Side-chain swaps in a minibinder against a Tissierellia metallopeptidase family protein

The starting design is a 66-residue minibinder that lays its first strand alongside a strand of its target, a metallopeptidase family protein from Tissierellia.

Target sequence: MSYDIDVIQEILEEIVDEIDQDLFEGLNGGIILKEEIKYHKESINNDLVVLGEYTRFGVLKQILIYYGSIKNQYPDFDREQLKDRLTELVNHELRHHVEYRAGVNDLVREDDEFISKHKEKRGDL

Starting design: RLPARIFRDRPGESWSALLVELEANGDVSPEAFDELVRVAEAGNKRITEAQAEEFARRLLEEVRAQ

Computed backbone of the complex, before any changes:
């Protein structure tokens, strides 16, 4: 569909309404919907964009969502596809916030210890 | 506890930029507080004036407590 930033804002509001509000506790700067596109700093020829990020500055904690990046990556998505993708994006950034609140280090190390989301007493999947 | 809010950046009215500046300065004049409330309300279709004020007040409390 042809969509603009107003459509993205509506979808994000639906997503946020559906998430447990306790998870947003302490996100005192909110979710900021920015018009700009943000290129990944390791991008070559602007081939990688940043869709969103979790940032902290002093006590300020924010999730940034880049409309320009979303439009660049998904120019032809319909509303359902946008909502699915944006839900994944918001959950990803929100996970960073929840991890910060829990006081955990930024993932022990490159191992997949945090990925041990299915790490039971037995490694059986 | 306030529900999460989506704030839209607009030319000349950036909630994000104002919050960063306020945090860096560690000080809130009455004018800065009023501006924060106006920008929060303008950037978020789904909050009331009272909720915008509460967002600003909570942030002010956190800044003062650091």

Binder residues R5, F7 and D9 form backbone hydrogen bonds with target I31 and L33. Around this pairing, the binder's first helix rests on target I32 and the stretch from F57 to L60, its third helix meets target N28 and L60, and its loop residue R46 reaches target E13 and D17. All structures and outcomes here are computed, and none is measured in an assay. Every swap is in the binder, and each variant is built on, and compared with, the best design so far.

1. With E23V, predicted affinity goes down. E23, in the binder's first helix, lies against target G58 and V59 and hydrogen-bonds to the V59 backbone. A valine side chain cannot make that bond, which may be the cost, but the variant has no reliable pose in which to check. The starting design stays.

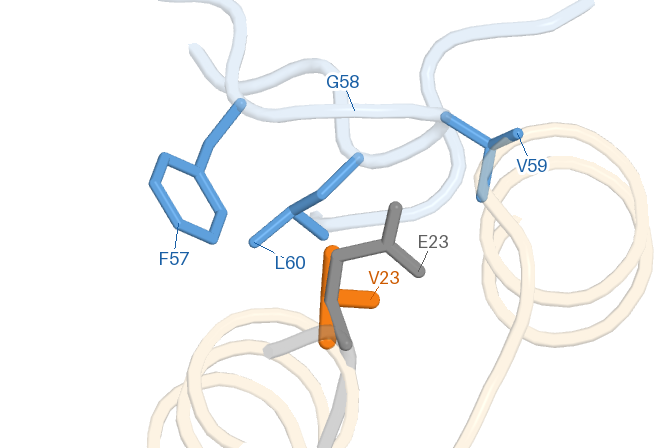
E23V overlaid on the earlier pose near target F57, G58, V59 and L60, with the old side chain gray, the new one orange and target residues blue. The close-ups each come from a single predicted structure, whose polar contacts are dashed; some don't hold up in repeat predictions, and the text doesn't count them.

2. When E23K + R46Q + E62Q is present, the binder's hold is predicted to loosen. Lysine reverses the charge at binder position 23, glutamine cannot reproduce the salt bridge from R46 to target D17, and E62Q alters a third-helix side chain that hydrogen-bonds to target N28. The variant cannot be placed with confidence, and no one swap can be blamed.

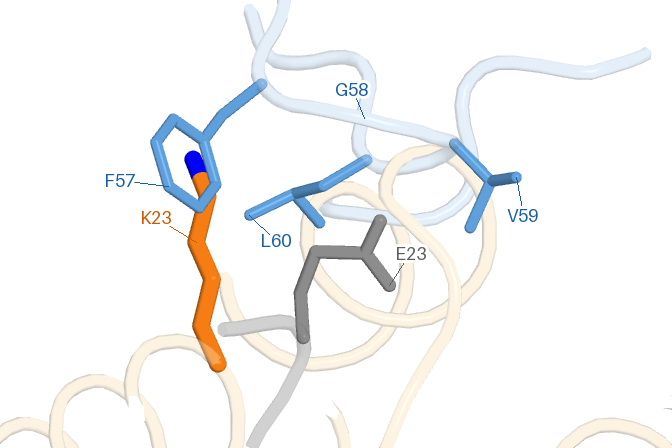
E23K overlaid on the earlier pose, beside target F57, G58, V59 and L60.

3. S16T + L59F + E62D, set against the best design so far, gives far weaker predicted binding. Binder S16, in the first helix, touches target I32, while L59, in the third, sits against target N28 and L60. The swaps enlarge both and shorten the acid that reaches N28. Crowding and lost reach are both plausible, but no dependable pose distinguishes them.

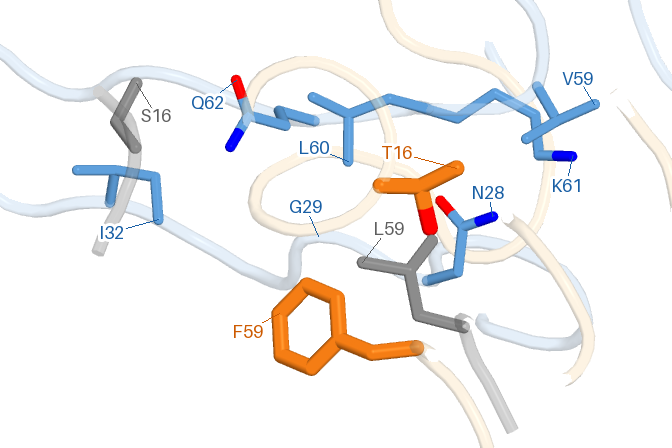
L59F and S16T overlaid on the earlier pose, with target residues including N28, G29, I32 and L60.

4. For I6V, modelled binding deteriorates sharply. I6 projects from the binder's first strand into a largely nonpolar patch formed by target L12, E13, V16 and I31. Valine keeps the branched shape but is one carbon smaller. The placement becomes uncertain, suggesting that the starting design depends on the fuller packing of isoleucine.

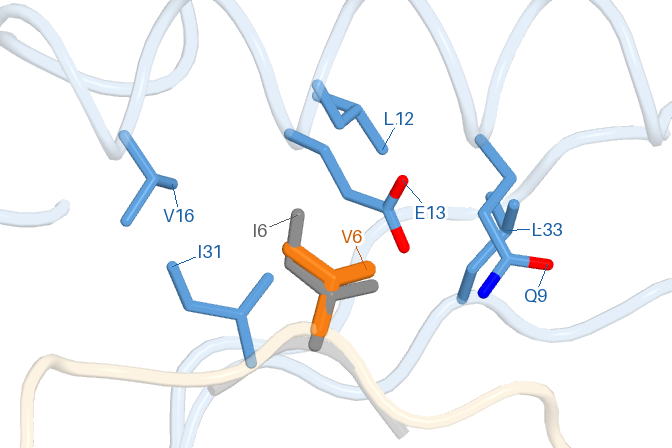
I6V among target Q9, L12, E13, V16, I31 and L33.

5. The computed interface for A4D + R46E is likely worse than that of the best design so far. The binder's loop residue A4 touches target F24 and makes a backbone hydrogen bond to Q21. Aspartate brings a charge beside that aromatic ring, while R46E sets an acid opposite target E13 and D17. Either could be unfavorable, and no trustworthy pose emerges.

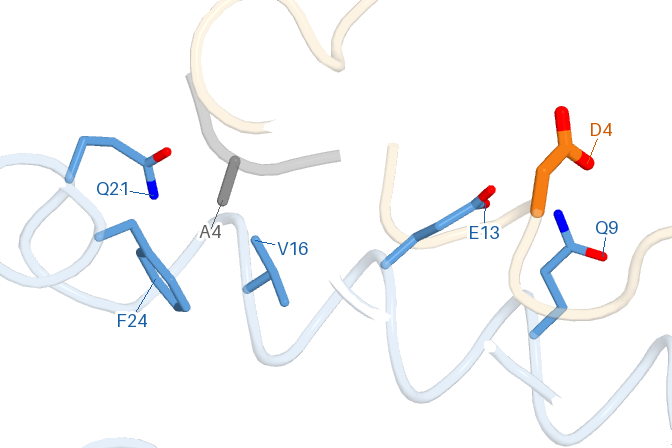
A4D overlaid on the earlier pose, near target Q9, E13, V16, Q21 and F24.

6. With L59F + E62D, predicted affinity falls steeply, and the binder's position is again unresolved. The pair is therefore damaging even without S16T. Both original residues contact target N28, and the shorter aspartate may fail to keep the hydrogen bond to it, although this variant does not separate the two swaps.

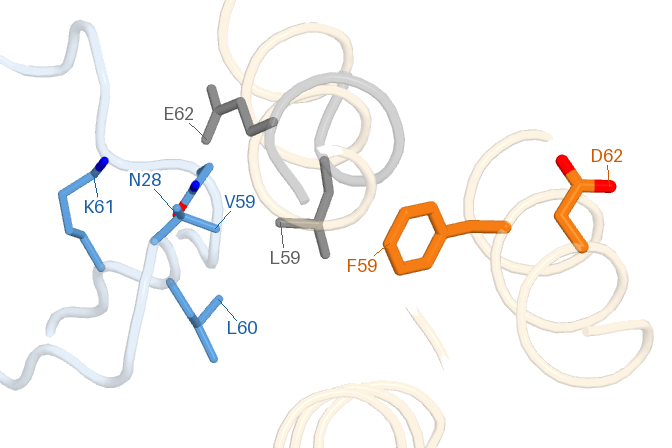
E62D and L59F overlaid on the earlier pose, beside target N28, V59, L60 and K61.

7. Once A4L is present, the binder's hold is expected to loosen greatly. Leucine keeps the position nonpolar, which would seem to suit target F24, yet no convincing bound arrangement results. Its forked side chain may fit poorly where alanine sits, so hydrophobicity alone appears insufficient here.

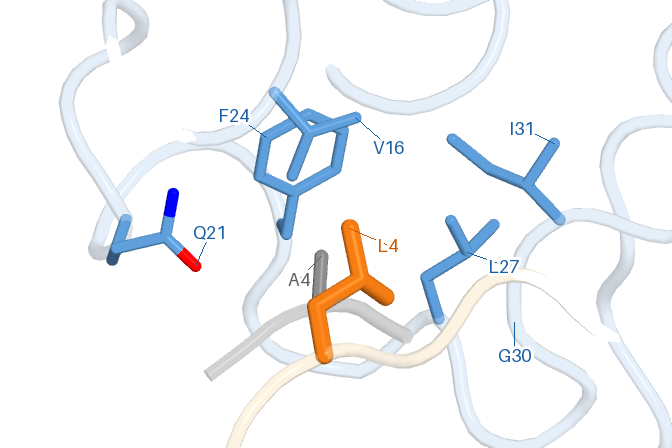
A4L with target V16, Q21, F24, L27, G30 and I31.

8. R5F + I6V is far weaker in predicted binding than the best design so far. Binder R5 pairs with target I31 through its backbone, a bond phenylalanine could also make. No reliable pose is found. Since I6V alone causes a large loss, the result shows only that R5F does not rescue it in this setting.

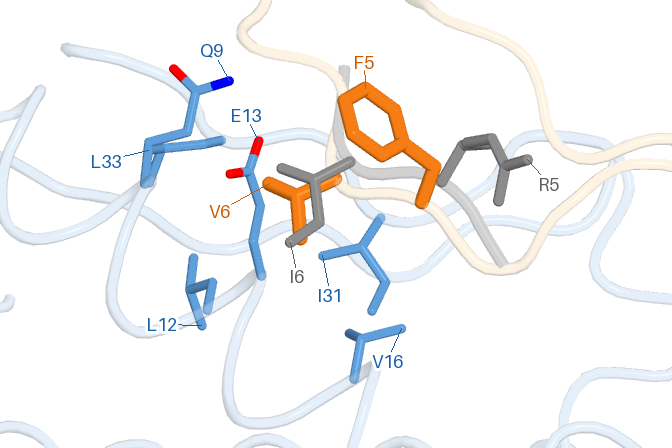
I6V and R5F near target Q9, L12, E13, V16, I31 and L33.

9. The modelled interface for A4H + D9E is likely much worse than that of the best design so far. Histidine places a bulky, polar ring near target F24. Binder D9, just past the strand, pairs with the backbone of target L33 and forms a salt bridge with K34, and a longer acid might upset that geometry. With the pose uncertain, neither explanation is established, and the starting design remains.

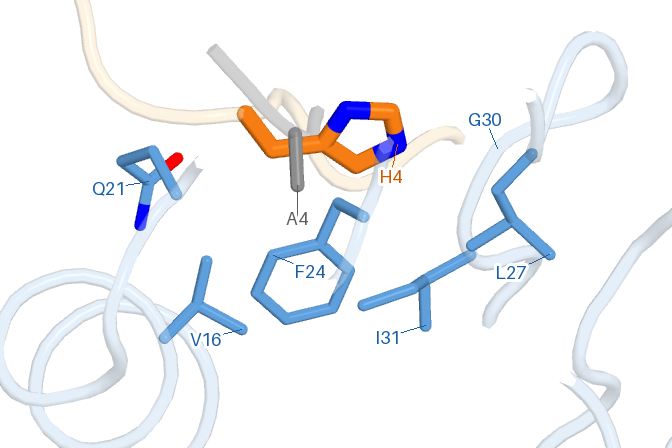
A4H beside target V16, Q21, F24, L27, G30 and I31.

10. With R5F + V20E + L59F, predicted affinity rises substantially, and all three swaps are carried forward. Binder F5 retains the backbone bond to target I31. In the first helix, V20 touches only target F57, whereas the longer E20 also reaches L60. Binder F59 presents a broader surface than leucine to the same target residues, N28 and L60. Fuller packing around L60 may explain the gain, but no swap is isolated. L59F is evidently tolerable, which casts suspicion on E62D in variants 3 and 6.

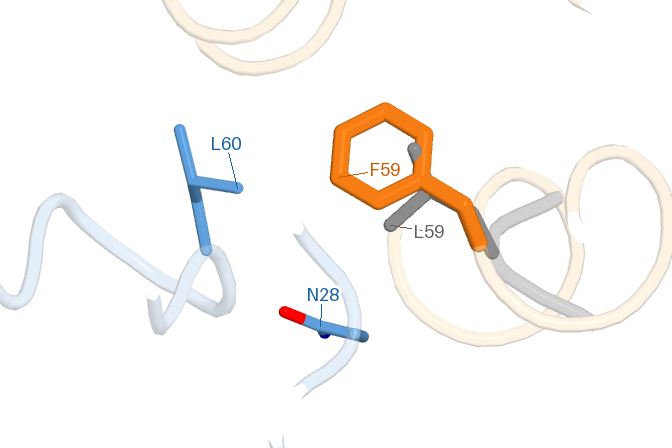
L59F with target N28 and L60.

11. When I6V is added to this design, the binder's hold is predicted to tighten, and the swap is kept. Here binder I6 already lacks its contact with target V16. Valine preserves the packing on target L12, E13 and I31, and the backbones of binder V6 and G43 gain hydrogen bonds to target Q9. Perhaps the smaller side chain lets a binder that is better anchored elsewhere settle closer. The contrast with variant 4 shows how much a swap depends on its background.

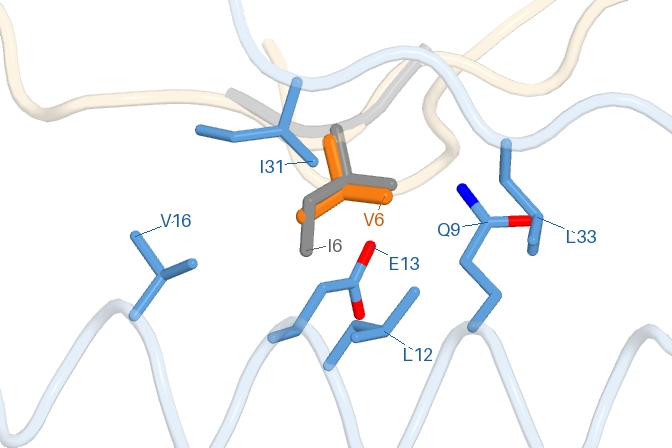
I6V surrounded by target Q9, L12, E13, V16, I31 and L33.

12. For W15N, computed binding deteriorates severely. W15, in the binder's first helix, rests on target I32 and hydrogen-bonds to the backbone of G29. Asparagine can donate a hydrogen bond, but it is short and polar and probably covers I32 poorly. The variant yields no secure pose and is set aside.

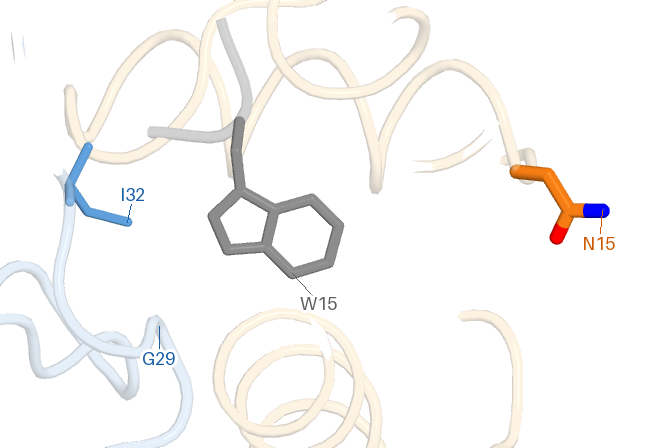
W15N overlaid on the earlier pose, near target G29 and I32.

13. The predicted interface for A4M + E23V is likely better than that of the best design so far, and both swaps are retained. Binder M4 keeps the contacts with target Q21 and F24 and extends to V16, L27, G30 and I31. Its flexible, unbranched chain appears to suit this nonpolar pocket. Binder V23 still touches target F57 and V59 but gives up G58 and the hydrogen bond to V59. The contacts, and the loss with E23V in variant 1, point toward methionine, although neither swap is tested alone in this background.

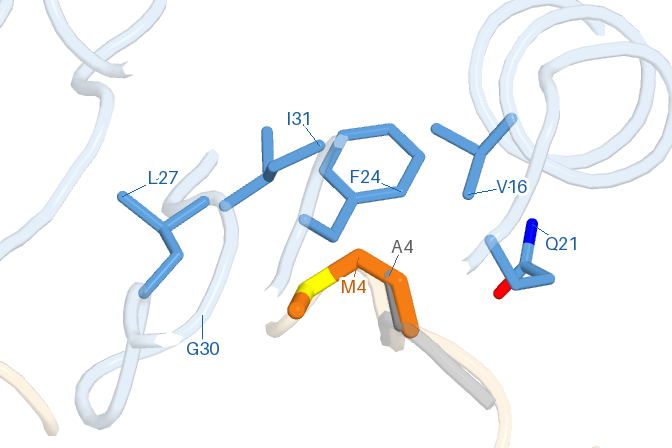
A4M among target V16, Q21, F24, L27, G30 and I31.

14. With M4Y, predicted affinity drops sharply. Tyrosine adds hydrogen bonds to the backbones of target L27 and G30, and binder R1 gains a salt bridge with target D22, but position 4 loses its packing on target V16 and I31. The new polar contacts apparently cannot compensate for leaving that part of the pocket unfilled. Methionine stays.

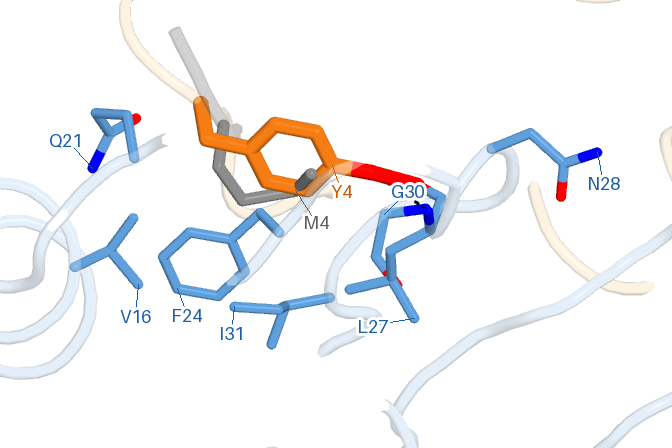
M4Y with target V16, Q21, F24, L27, N28, G30 and I31.

15. With E20D in place, the binder's hold is expected to stay about the same. The shorter acid still lies against target F57 but no longer reaches L60. That contact therefore seems to matter little at this stage, which cautions against crediting it for the gain in variant 10. The binder keeps E20.

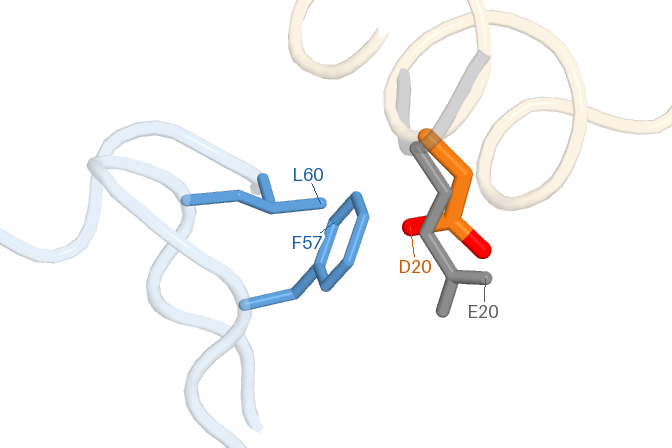
E20D beside target F57 and L60.

16. F59N, compared with the best design so far, gives far weaker modelled binding. Asparagine stays against target N28 and hydrogen-bonds to its backbone, but loses L60. Other contacts also disappear: the backbone bond from binder F5 to target I31, the hydrogen bond from binder N44 to target E13, and the packing of binder F55 on target N28. A large nonpolar residue here may help seat the whole binder, and F59 is retained.

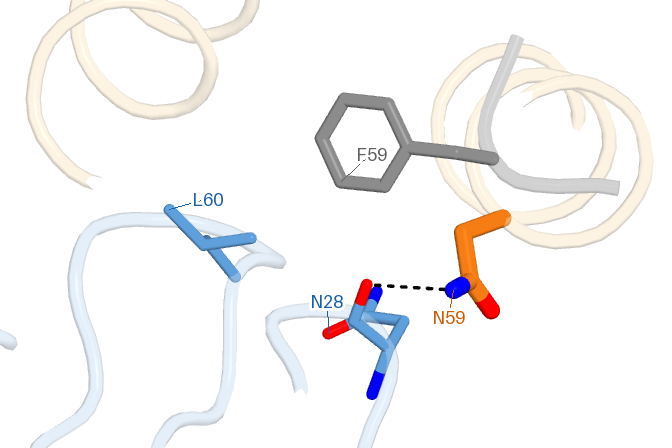
F59N next to target N28 and L60.

17. For R8Q + F55S, predicted binding deteriorates greatly. On the binder's strand, Q8 still touches target I5, but trades arginine's salt bridge with target D6 for a hydrogen bond and loses the bond to Q9. In the third helix, F55 covers target N28 and G29, whereas serine makes no consistent contact. Binder V6 gains packing on target Q9, but binder V23 and A24 leave target F57, and S16 loses its bond to target K34. Lost charge pairing and lost aromatic bulk could both contribute, and neither swap is kept.

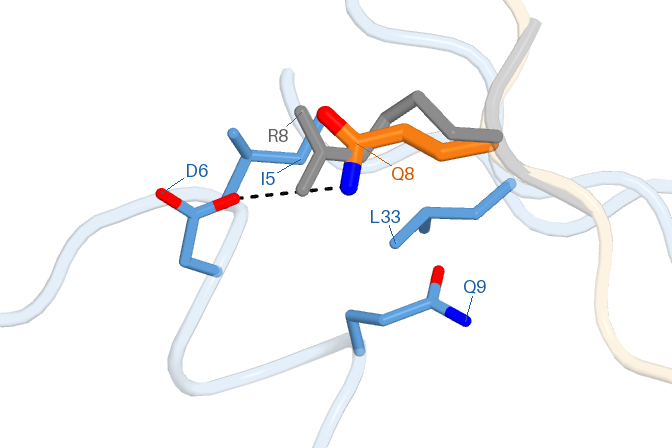
R8Q with target I5, D6, Q9 and L33.

18. The computed interface for W15L is likely better than that of the best design so far, and the swap is adopted. Leucine gives up the hydrogen bond to target G29 but stays on I32, which binder S16 now also touches. Binder F55 loses contact with target N28. Taken with W15N, this suggests that nonpolar cover of I32 matters more than the hydrogen bond, and that a compact side chain supplies it well.

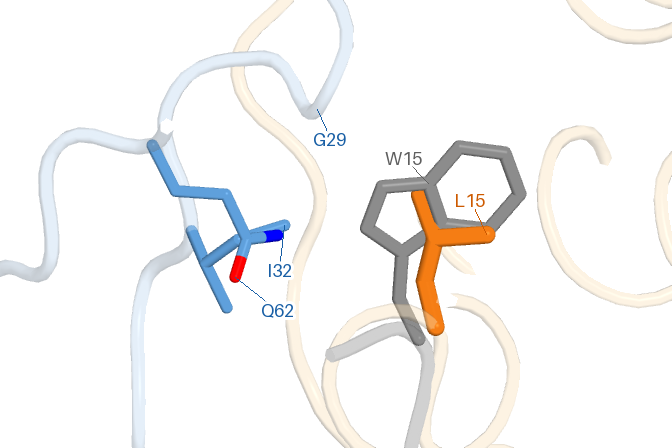
W15L near target G29, I32 and Q62.

The best design overall is variant 18, which carries A4M + R5F + I6V + W15L + V20E + E23V + L59F. Its interface is modelled with confidence, and its predicted binding is far better than that of the starting design.

Final design: RLPMFVFRDRPGESLSALLEELVANGDVSPEAFDELVRVAEAGNKRITEAQAEEFARRFLEEVRAQ

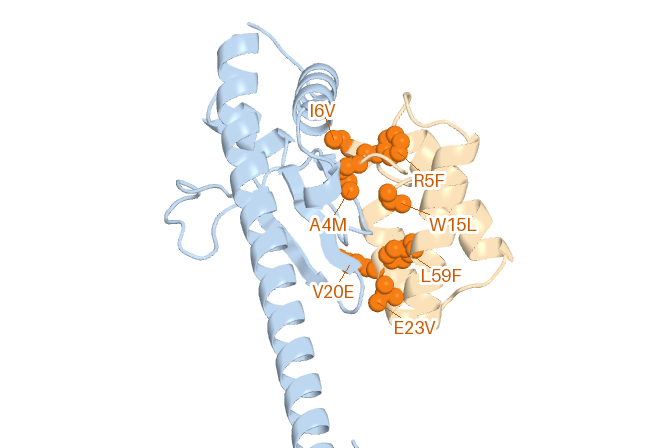
The whole final complex, with the target pale blue, the binder pale orange and side chains that differ from the start as orange spheres.

The predictions favor a binder whose positions 5, 7 and 9 pair through the backbone with target I31 and L33, supported by well-fitted nonpolar side chains. These are methionine at binder position 4 for the pocket around target V16, F24 and I31, leucine at 15 against target I32, and phenylalanine at 59 against target N28 and L60. Position 6 suits a branched aliphatic residue, with valine preferred only after the swaps at 5, 20 and 59. Position 20, beside target F57, accepts either acid.

The favored design also keeps its charged partners: binder R8 with target D6, binder D9 with target K34, and binder R46 with target E13 and D17. It likewise retains binder F55 on target G29 and binder E62 on target N28, although the evidence for all these residues comes from combined swaps. The predictions disfavor asparagine in place of nonpolar cover at 15 or 59 and, in the backgrounds tried, forked, ring-bearing or acidic side chains at 4. Above all, they disfavor gaining a hydrogen bond at the expense of nonpolar packing.